# Side-chain substitutions in a minibinder against NusG

The target was the transcription termination/antitermination protein NusG from Clostridiaceae.

Target sequence: MSWYAIFVKTGEEDVVGQYIHYHFHQSEYNLIIPKKKMNERREGKLYSVVKTLFPGYVFINIEMSVNMYYIINQIPKVYKILNNSCEFYSKINNAEIEPILRLIPENNIIDYSKVFMENSKIHVESGPLKGFEGLIKKIDKRKSRAKIALNFMGSEKLVELGIELITLADEKNKYK

Starting minibinder: QLYTDEEAIREVRKLIRENPGASEEEIYELFYRYTKKSGPDKEADLRYARIFLEVYDEWKASQ

Predicted structure:
Amino acid sequence: MSWYAIFVKTGEEDVVGQYIHYHFHQSEYNLIIPKKKMNERREGKLYSVVKTLFPGYVFINIEMSVNMYYIINQIPKVYKILNNSCEFYSKINNAEIEPILRLIPENNIIDYSKVFMENSKIHVESGPLKGFEGLIKKIDKRKSRAKIALNFMGSEKLVELGIELITLADEKNKYK
Amino acid sequence: QLYTDEEAIREVRKLIRENPGASEEEIYELFYRYTKKSGPDKEADLRYARIFLEVYDEWKASQ
């Protein structure tokens, strides 16, 4: 079985997932629509919201066939299965999909990571980004977000994840 | 321009005949290249996929 990316109308990812569940037996596929928690500020107040990690994309692990390709492409709001120019569907390289899968917990919602700064370096105390510090390109302290770089179908994607910024004192005091 | 249904059917049968032992996917990749268009055309791609499946399934059932 291999991973494929289904390009869909933004905001319709869950609806497309429901159609896939209707058309295939659960034993034939695994499907993920990765989501993330983020802070949003509305009228001066801070809210925690859940957003799609890759808007417009549904990931499916399946033994792909022409028949399955045909069924998926008939689903409303599906644009295509991502492909190279000479193919009609293309596998996602394991090197690209494995970091994404490791970030995603069992409930498919990436929670906040606790991060702190020491000597202008970013450190992850806990959470999904622990062990993935090298993916972090930038911290936005005001919005409590980290920009990370993920590779996807041969290109680099910058995605924002929610963080909780803590102080070095906070990190040391948690063991008292 | 698009190939007619009859032209597409003949090409699928030809590809099956010329590629003994090839998988369904391998034959469809050859057929997809035959139908290749310079831009995206989802309706054409779905039409060609339906034609391929009908011809290939008919051939498979006859074996």
């Amino acid at each position: 079985m291999s991973w494929y990316a289904i390009f869909v109308k933004t905001g319709e990812e869950d609806v497309v997932g429901q159609y896939i569940h209707y058309h295939f037996h659960q034993s034939e596929y695994n499907l993920i629509i990765p989501k993330k928690k983020m802070n949003e500020r509305r009228e001066g107040k801070l809210y925690s919201v859940v957003k799609t990690l890759f808007p417009g994309y549904v990931f499916i692990n399946i033994e792909m066939s022409v028949n399955m390709y045909y069924i998926i492409n008939q689903i409303p709001k599906v644009y295509k299965i991502l492909n190279n120019s000479c193919e009609f569907y293309s596998k996602i390289n394991n090197a690209e999909i494995e970091p994404i899968l490791r970030l995603i917990p069992e409930n498919n919602i990436i929670d906040y990571s606790k991060v702190f700064m020491e000597n202008s370096k970013i450190h992850v105390e806990s959470g999904p980004l622990k062990g993935f510090e090298g993916l972090i390109k930038k911290i936005d302290k005001r919005k409590s977000r980290a920009k990370i770089a993920l590779n996807f179908m041969g290109s680099e994607k910058l995605v924002e994840l929610g963080i909780e910024l803590i102080t070095l004192a906070d990190e040391k005091n948690k063991y008292k | 321009q698009l190939y007619t249904d009859e032209e597409a059917i003949r090409e699928v049968r030809k590809l099956i005949r010329e590629n003994p032992g090839a998988s369904e996917e391998e034959i469809y990749e050859l057929f997809y290249r035959y139908t290749k268009k310079s831009g995206p055309d989802k309706e054409a791609d779905l039409r060609y996929a339906r034609i391929f499946l009908e011809v290939y399934d008919e051939w498979k059932a006859s074996q």

Every structure and binding effect described here was predicted by computation, and none was measured.

## The binder's second and third helices

Round 1 combined R33E in the binder's second helix with R50T in its third. The starting design could not be placed reliably on the target, so neither arginine had known partners. The variant was predicted to bind more weakly and was set aside. It too lacked a dependable placement, leaving no contacts to explain the decline.

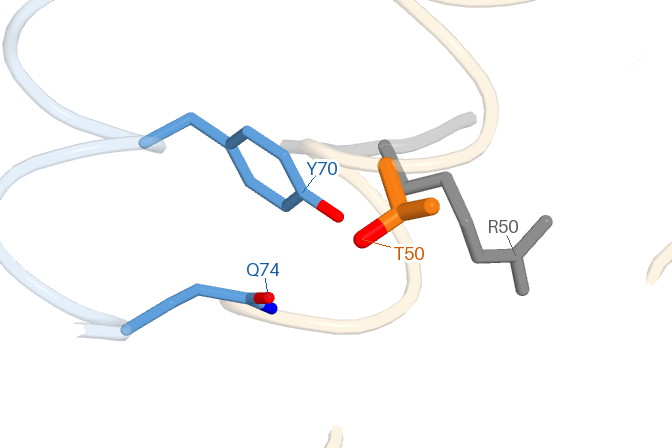
The R50T substitution near target Y70 and Q74, with the old side chain in gray, the new one in orange and target residues in blue. In every panel, a dashed line is a polar contact in that particular model; a bond that most other predictions lack is treated as absent in the text.

Round 2 paired R33Y with K42Q, again replacing basic residues whose partners were unknown. Weaker binding was predicted, and the starting design remained the current lead. The binding mode was still unresolved, so the loss could not be traced to either change.

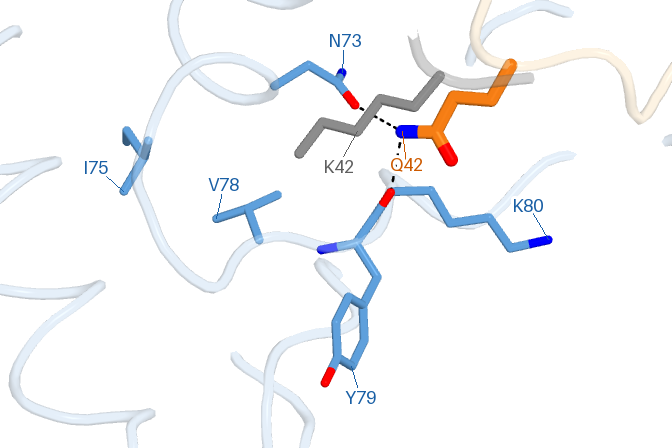
K42Q beside target N73, I75, V78, Y79 and K80.

In round 3, D45E lengthened an acidic side chain in the third helix, where the aspartate had no assignable contacts. This design was predicted to bind much more tightly and became the current lead. The complex now had a defined arrangement, in which E45 grazed target Y69. The extra methylene may have helped the carboxylate reach the target, but so light a contact does not explain the size of the gain.

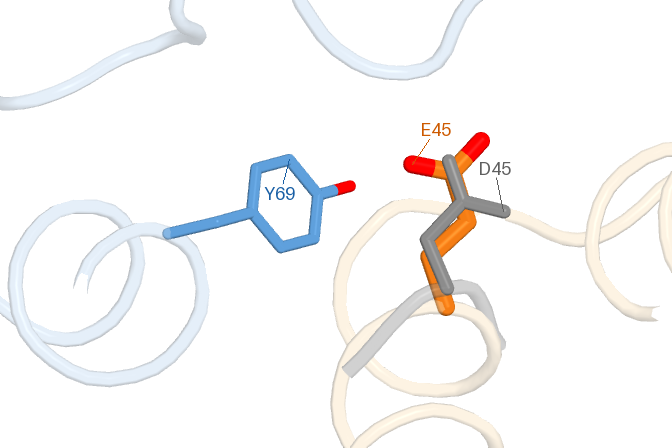
D45E with target Y69.

## The surface around target V66 and Y70

Round 4 introduced E24L and E25G in the second helix. Binder E24 had rested against target V66, while E25 had brushed target M64, S65, V66, F88 and Y89. The pair was predicted to bind much more weakly, and no reliable complex emerged. Glycine may have destabilized the helix, or removing both charges may have been costly.

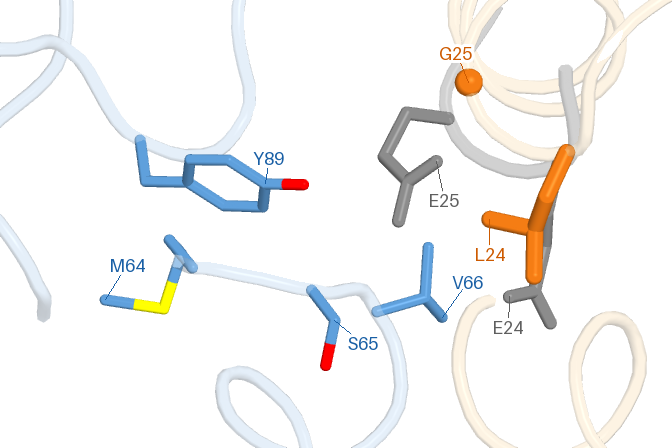
E24L and E25G near target M64, S65, V66 and Y89.

The single substitution of round 5 was L53F, at a third-helix leucine that lay against target V66, N67 and Y70. Predicted binding became much weaker, and the binder lost its defined placement. Since both side chains are hydrophobic, shape was the likely cause: a rigid ring may not fit the space that suited a branched leucine.

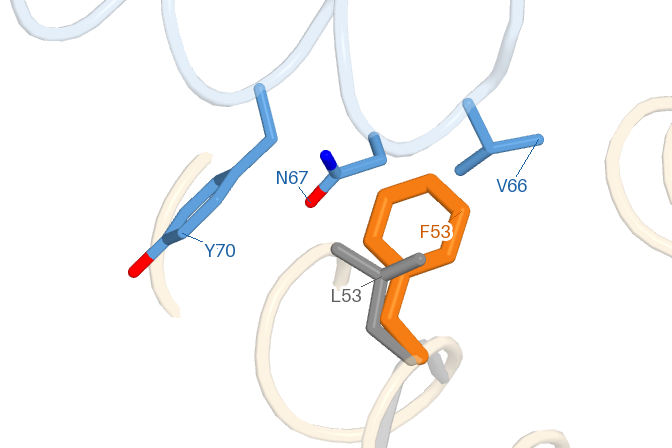
L53F, with the variant laid onto the earlier design's pose, beside target V66, N67 and Y70.

Round 6 tested Y28H with K42E. Binder Y28 had packed against target V66, Y69 and F88, and K42 had hydrogen-bonded to the backbone of target N73 and V78. The variant was predicted to bind much more weakly and could not be positioned with confidence. Histidine offers less nonpolar surface than tyrosine, and glutamate cannot donate hydrogen bonds to backbone carbonyls, so either change could have been responsible.

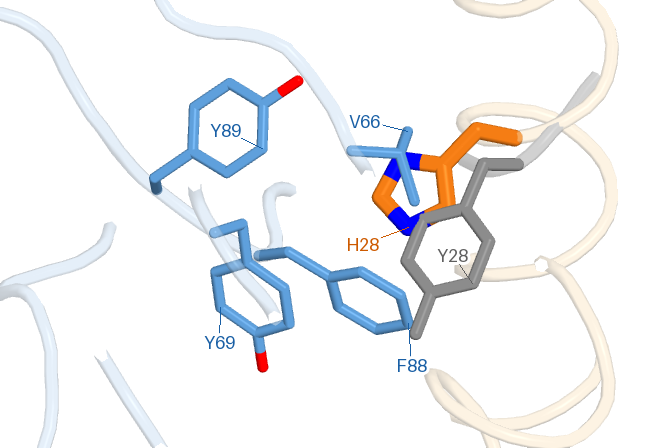
Y28H among target V66, Y69, F88 and Y89.

In round 7, Y32M replaced a binder ring lying on target E87 and F88, and R50K replaced an arginine lying on target Y70. Much weaker binding was predicted, with no settled orientation for the binder. Both substitutions exchanged a flat group for a narrow, flexible chain, which may have covered the target's aromatic residues less well.

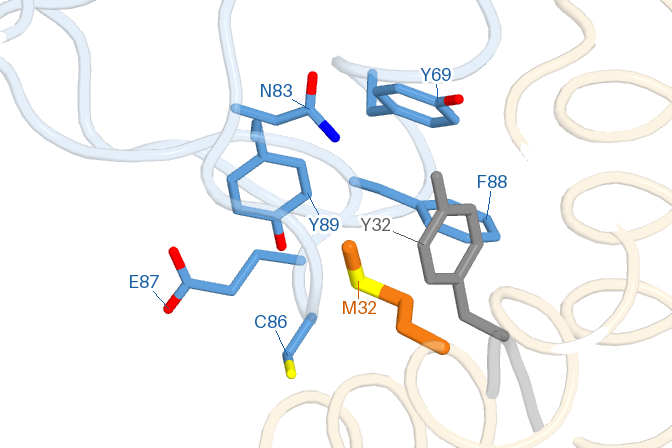
Y32M with target Y69, N83, C86, E87, F88 and Y89.

Round 8 applied E25D and R50W, altering the binder's light contacts around target V66 and Y89 and its packing on target Y70. This combination was predicted to bind much more weakly, so the D45E design remained the current lead. No trustworthy complex was available to interpret. Tryptophan might have been too bulky beside Y70, although the shortened acid could also have contributed.

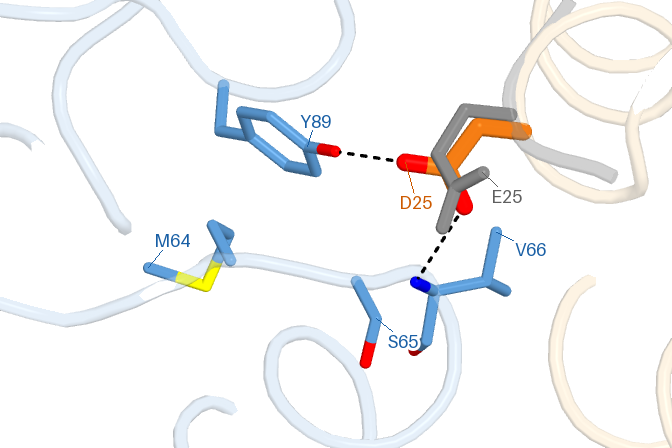
E25D near target M64, S65, V66 and Y89.

## The target's loop at E87 and F88 and its surroundings

Round 9 changed two neighbors in the second helix, Y28F and E29K. The tyrosine had packed against target V66, Y69 and F88, and the glutamate had sat close to the like charge of target E87. The design was predicted to bind much more tightly and became the current lead.

Binder F28 kept the tyrosine's partners and added target Y89, while K29 lay against target E87 and formed a salt bridge with it. Elsewhere, binder F31 gained packing on target F88, Y32 reached target S85, and K42 added a hydrogen bond to the backbone of target I75. Removing a hydroxyl from a hydrophobic site and turning repulsion into attraction were both plausible benefits, but this round could not separate them.

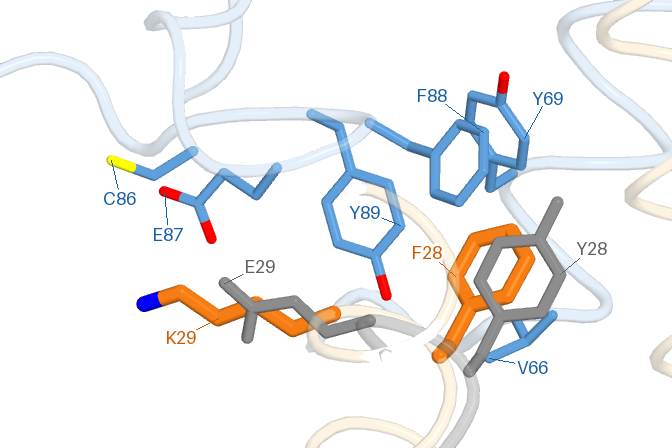
Y28F and E29K with target V66, Y69, C86, E87, F88 and Y89.

Round 10 made K42H and L46F in the third helix. The lysine had hydrogen-bonded to the backbone of target N73, I75 and V78, and the leucine had packed against target Y70, N73 and Q74. The prediction was for much weaker binding. H42 bonded to the backbone of target V78 and Y79 and leaned on Y79 and K80, while F46 kept the leucine's partners. However, binder E45 lost a hydrogen bond to target Y69, and A49 lost contact with target Y70. The two rings may have shifted the helix out of its close fit.

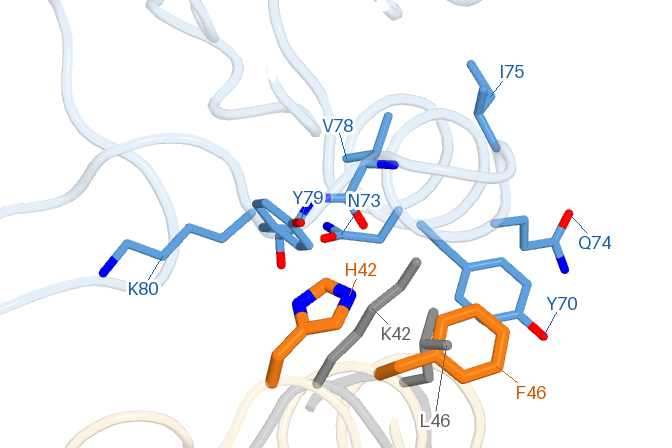
K42H and L46F beside target Y70, N73, Q74, I75, V78, Y79 and K80.

In round 11, F28N alone replaced the binder ring that contacted target V66, Y69, F88 and Y89. The variant was predicted to bind much more weakly, and its position on the target became uncertain. A small polar amide probably could neither fill this hydrophobic site nor repay the cost of shedding water there.

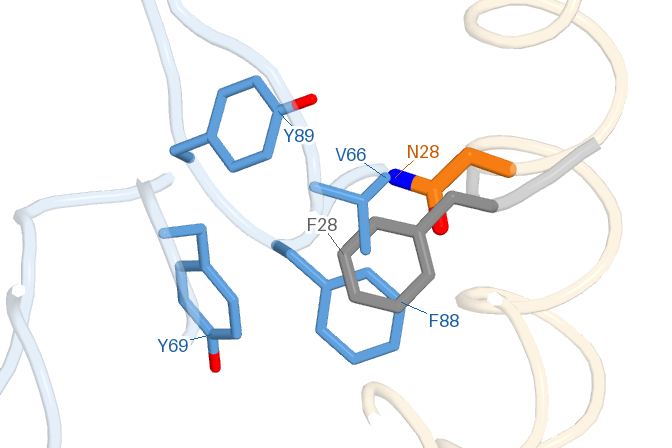
F28N among target V66, Y69, F88 and Y89.

Round 12 replaced the same ring through F28K and added A49V, at a third-helix alanine that packed on target Y69 and Y70. Much weaker binding was predicted here too, without a credible docked structure. Lysine would have brought a charge into nonpolar surroundings, and valine may have crowded the tyrosines, but neither effect was isolated.

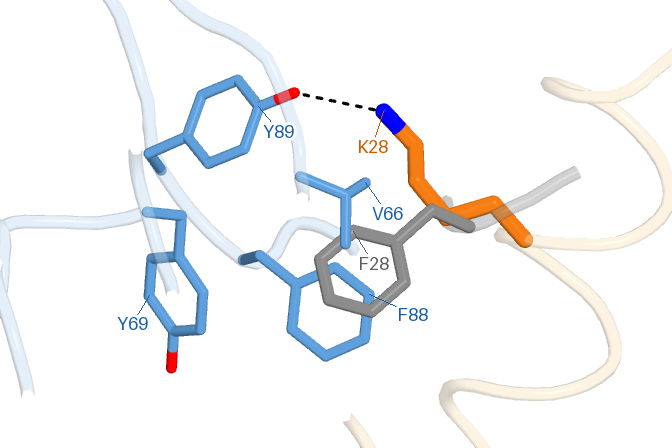
F28K with target V66, Y69, F88 and Y89.

Round 13 combined T35F and F52I. Binder T35 had only skimmed target F88, whereas F52 had packed against target V66. The design was predicted to bind more weakly. F35 did pack on F88, but I52 made only marginal contact with V66. Binder E25 gained packing and a backbone hydrogen bond at V66, and K42 gained packing on target N73 while losing its bond to target I75. The new contacts may not have compensated for the loss of the ring at position 52.

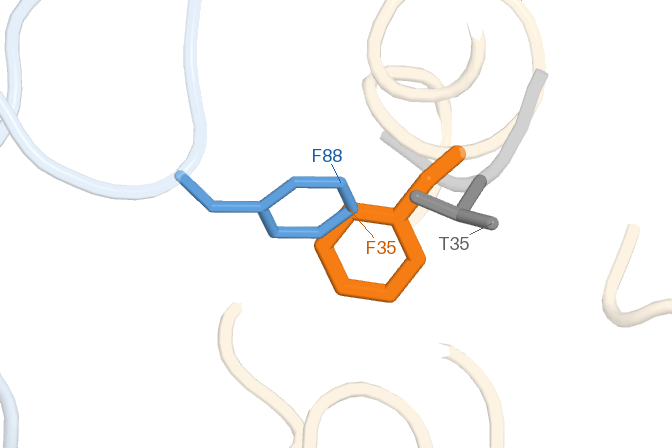
T35F beside target F88.

For round 14, the substitutions were E25D and Y32L. Binder E25 had lightly touched target M64, S65, V66 and Y89, and Y32 had stretched along target S85, C86, E87 and F88. Predicted binding weakened, leaving the round 9 design as the current lead. D25 formed a hydrogen bond to target Y89, but L32 no longer reached S85. Binder F31 also lost its packing on target F88, and the hydrogen bonds from K42 to target I75 and from E45 to target Y69 disappeared. Poorer coverage of the loop by leucine was one possible cause.

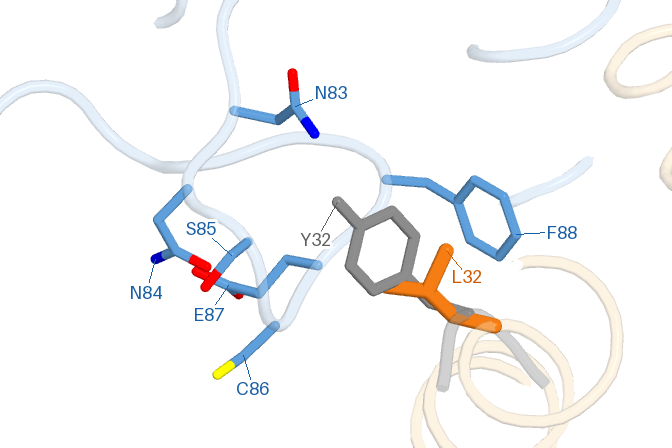
Y32L along target N83, N84, S85, C86, E87 and F88.

## The periphery and the contacts at target Y69

Round 15 introduced A8V in the first helix and K37R in the second, where neither original residue had a steady contact with the target. The variant was predicted to bind more tightly and became the current lead. The new side chains made no steady contact either, and binder K42, L46 and A49 lost their contacts with target I75, Q74 and Y69, respectively. The interface therefore did not explain the gain, which may have come from an effect on the binder's own fold.

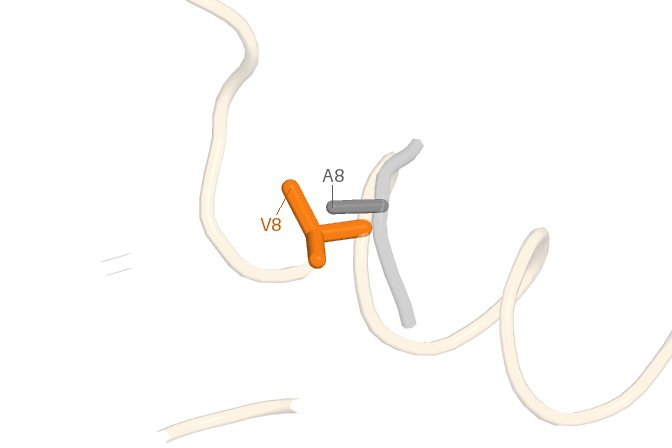
A8V, with no target residue close enough to be drawn.

Round 16 paired K36R with the reversion E45D. Binder K36 had hydrogen-bonded to the backbone of target S85, while E45 had hydrogen-bonded to target Y69 and packed on F88. Predicted binding was essentially unchanged, and the current lead was retained. R36 and D45 each merely grazed F88, so the hydrogen bonds were lost at no evident net cost. Glutamate at position 45 may have mattered less in this background than in round 3, or R36 may have offset its loss.

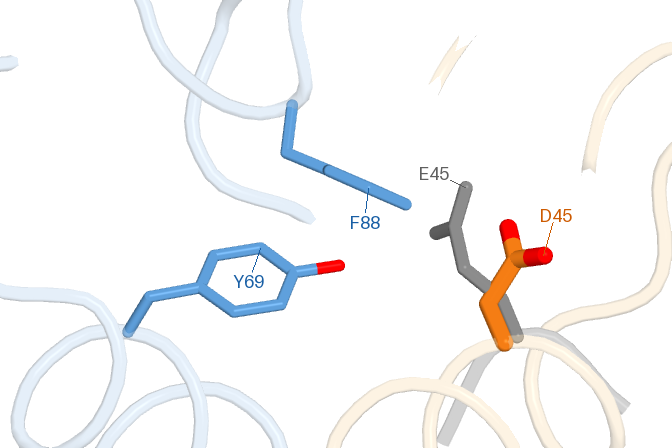
E45D with target Y69 and F88.

In round 17, F28Y restored the hydroxyl to the binder ring that packed against target V66, Y69, F88 and Y89. The variant was predicted to bind much more weakly. Y28 no longer contacted Y89, binder K29 lost its packing and salt bridge with target E87, and F31 came away from target F88. Binder E25 gained packing on F88 and Y89 and a hydrogen bond to Y89, evidently without making up the difference. This single change showed that phenylalanine mattered in its own right, probably because the hydroxyl fitted poorly and displaced the neighboring contacts.

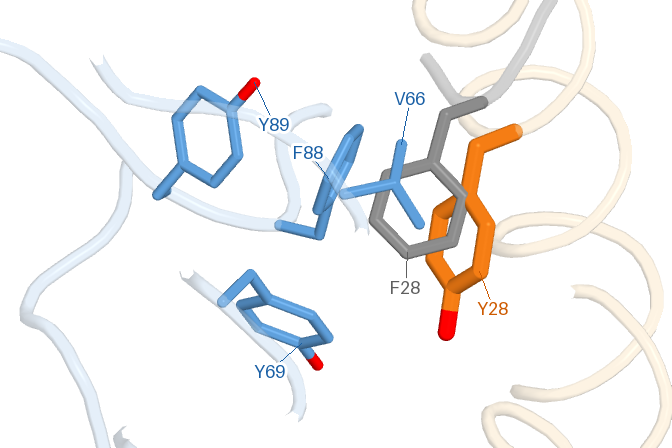
F28Y among target V66, Y69, F88 and Y89.

## The interface as a whole

The best design was that of round 15, which carried A8V, Y28F, E29K, K37R and D45E. It had a confidently modeled interface and was predicted to bind much more tightly than the starting design.

Final minibinder: QLYTDEEVIREVRKLIRENPGASEEEIFKLFYRYTKRSGPDKEAELRYARIFLEVYDEWKASQ

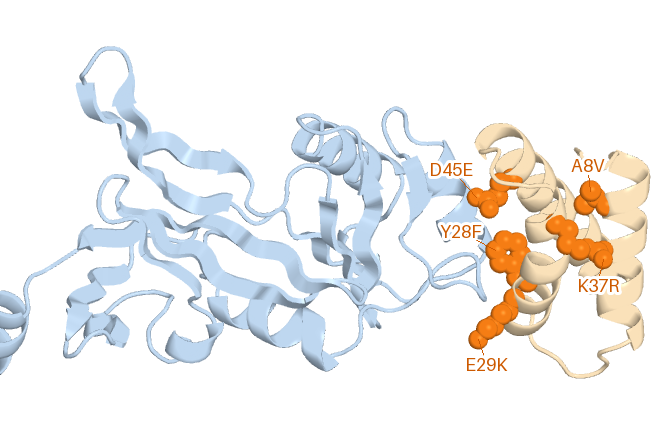
The whole final complex, with the target in pale blue, the binder in pale orange and the side chains that differ from the start as orange spheres.

The predictions favored a binder whose second and third helices covered the target's hydrophobic surface at V66, Y69, Y70, F88 and Y89. The clearest preferences were for phenylalanine at binder position 28, where every more polar alternative fared worse, and for leucine over phenylalanine at position 53. Around these, binder E24 and F52 packed on target V66, F31 and T35 on target F88, and L46 and R50 on target Y70. Binder Y32 lay along the target's loop and hydrogen-bonded to N83. Designs that replaced Y32, L46, R50 or F52 lost ground, though always alongside another substitution.

At the polar margins, the predictions favored lysine at binder position 29, opposite target E87, and at position 42, where it could donate hydrogen bonds to the target's backbone, although neither was tested alone. Glutamate at position 45, beside target Y69, helped greatly at first but appeared less essential later. The features to avoid were polar or charged groups at position 28, added bulk in the third helix where it met target Y70 and, probably, an acid facing target E87.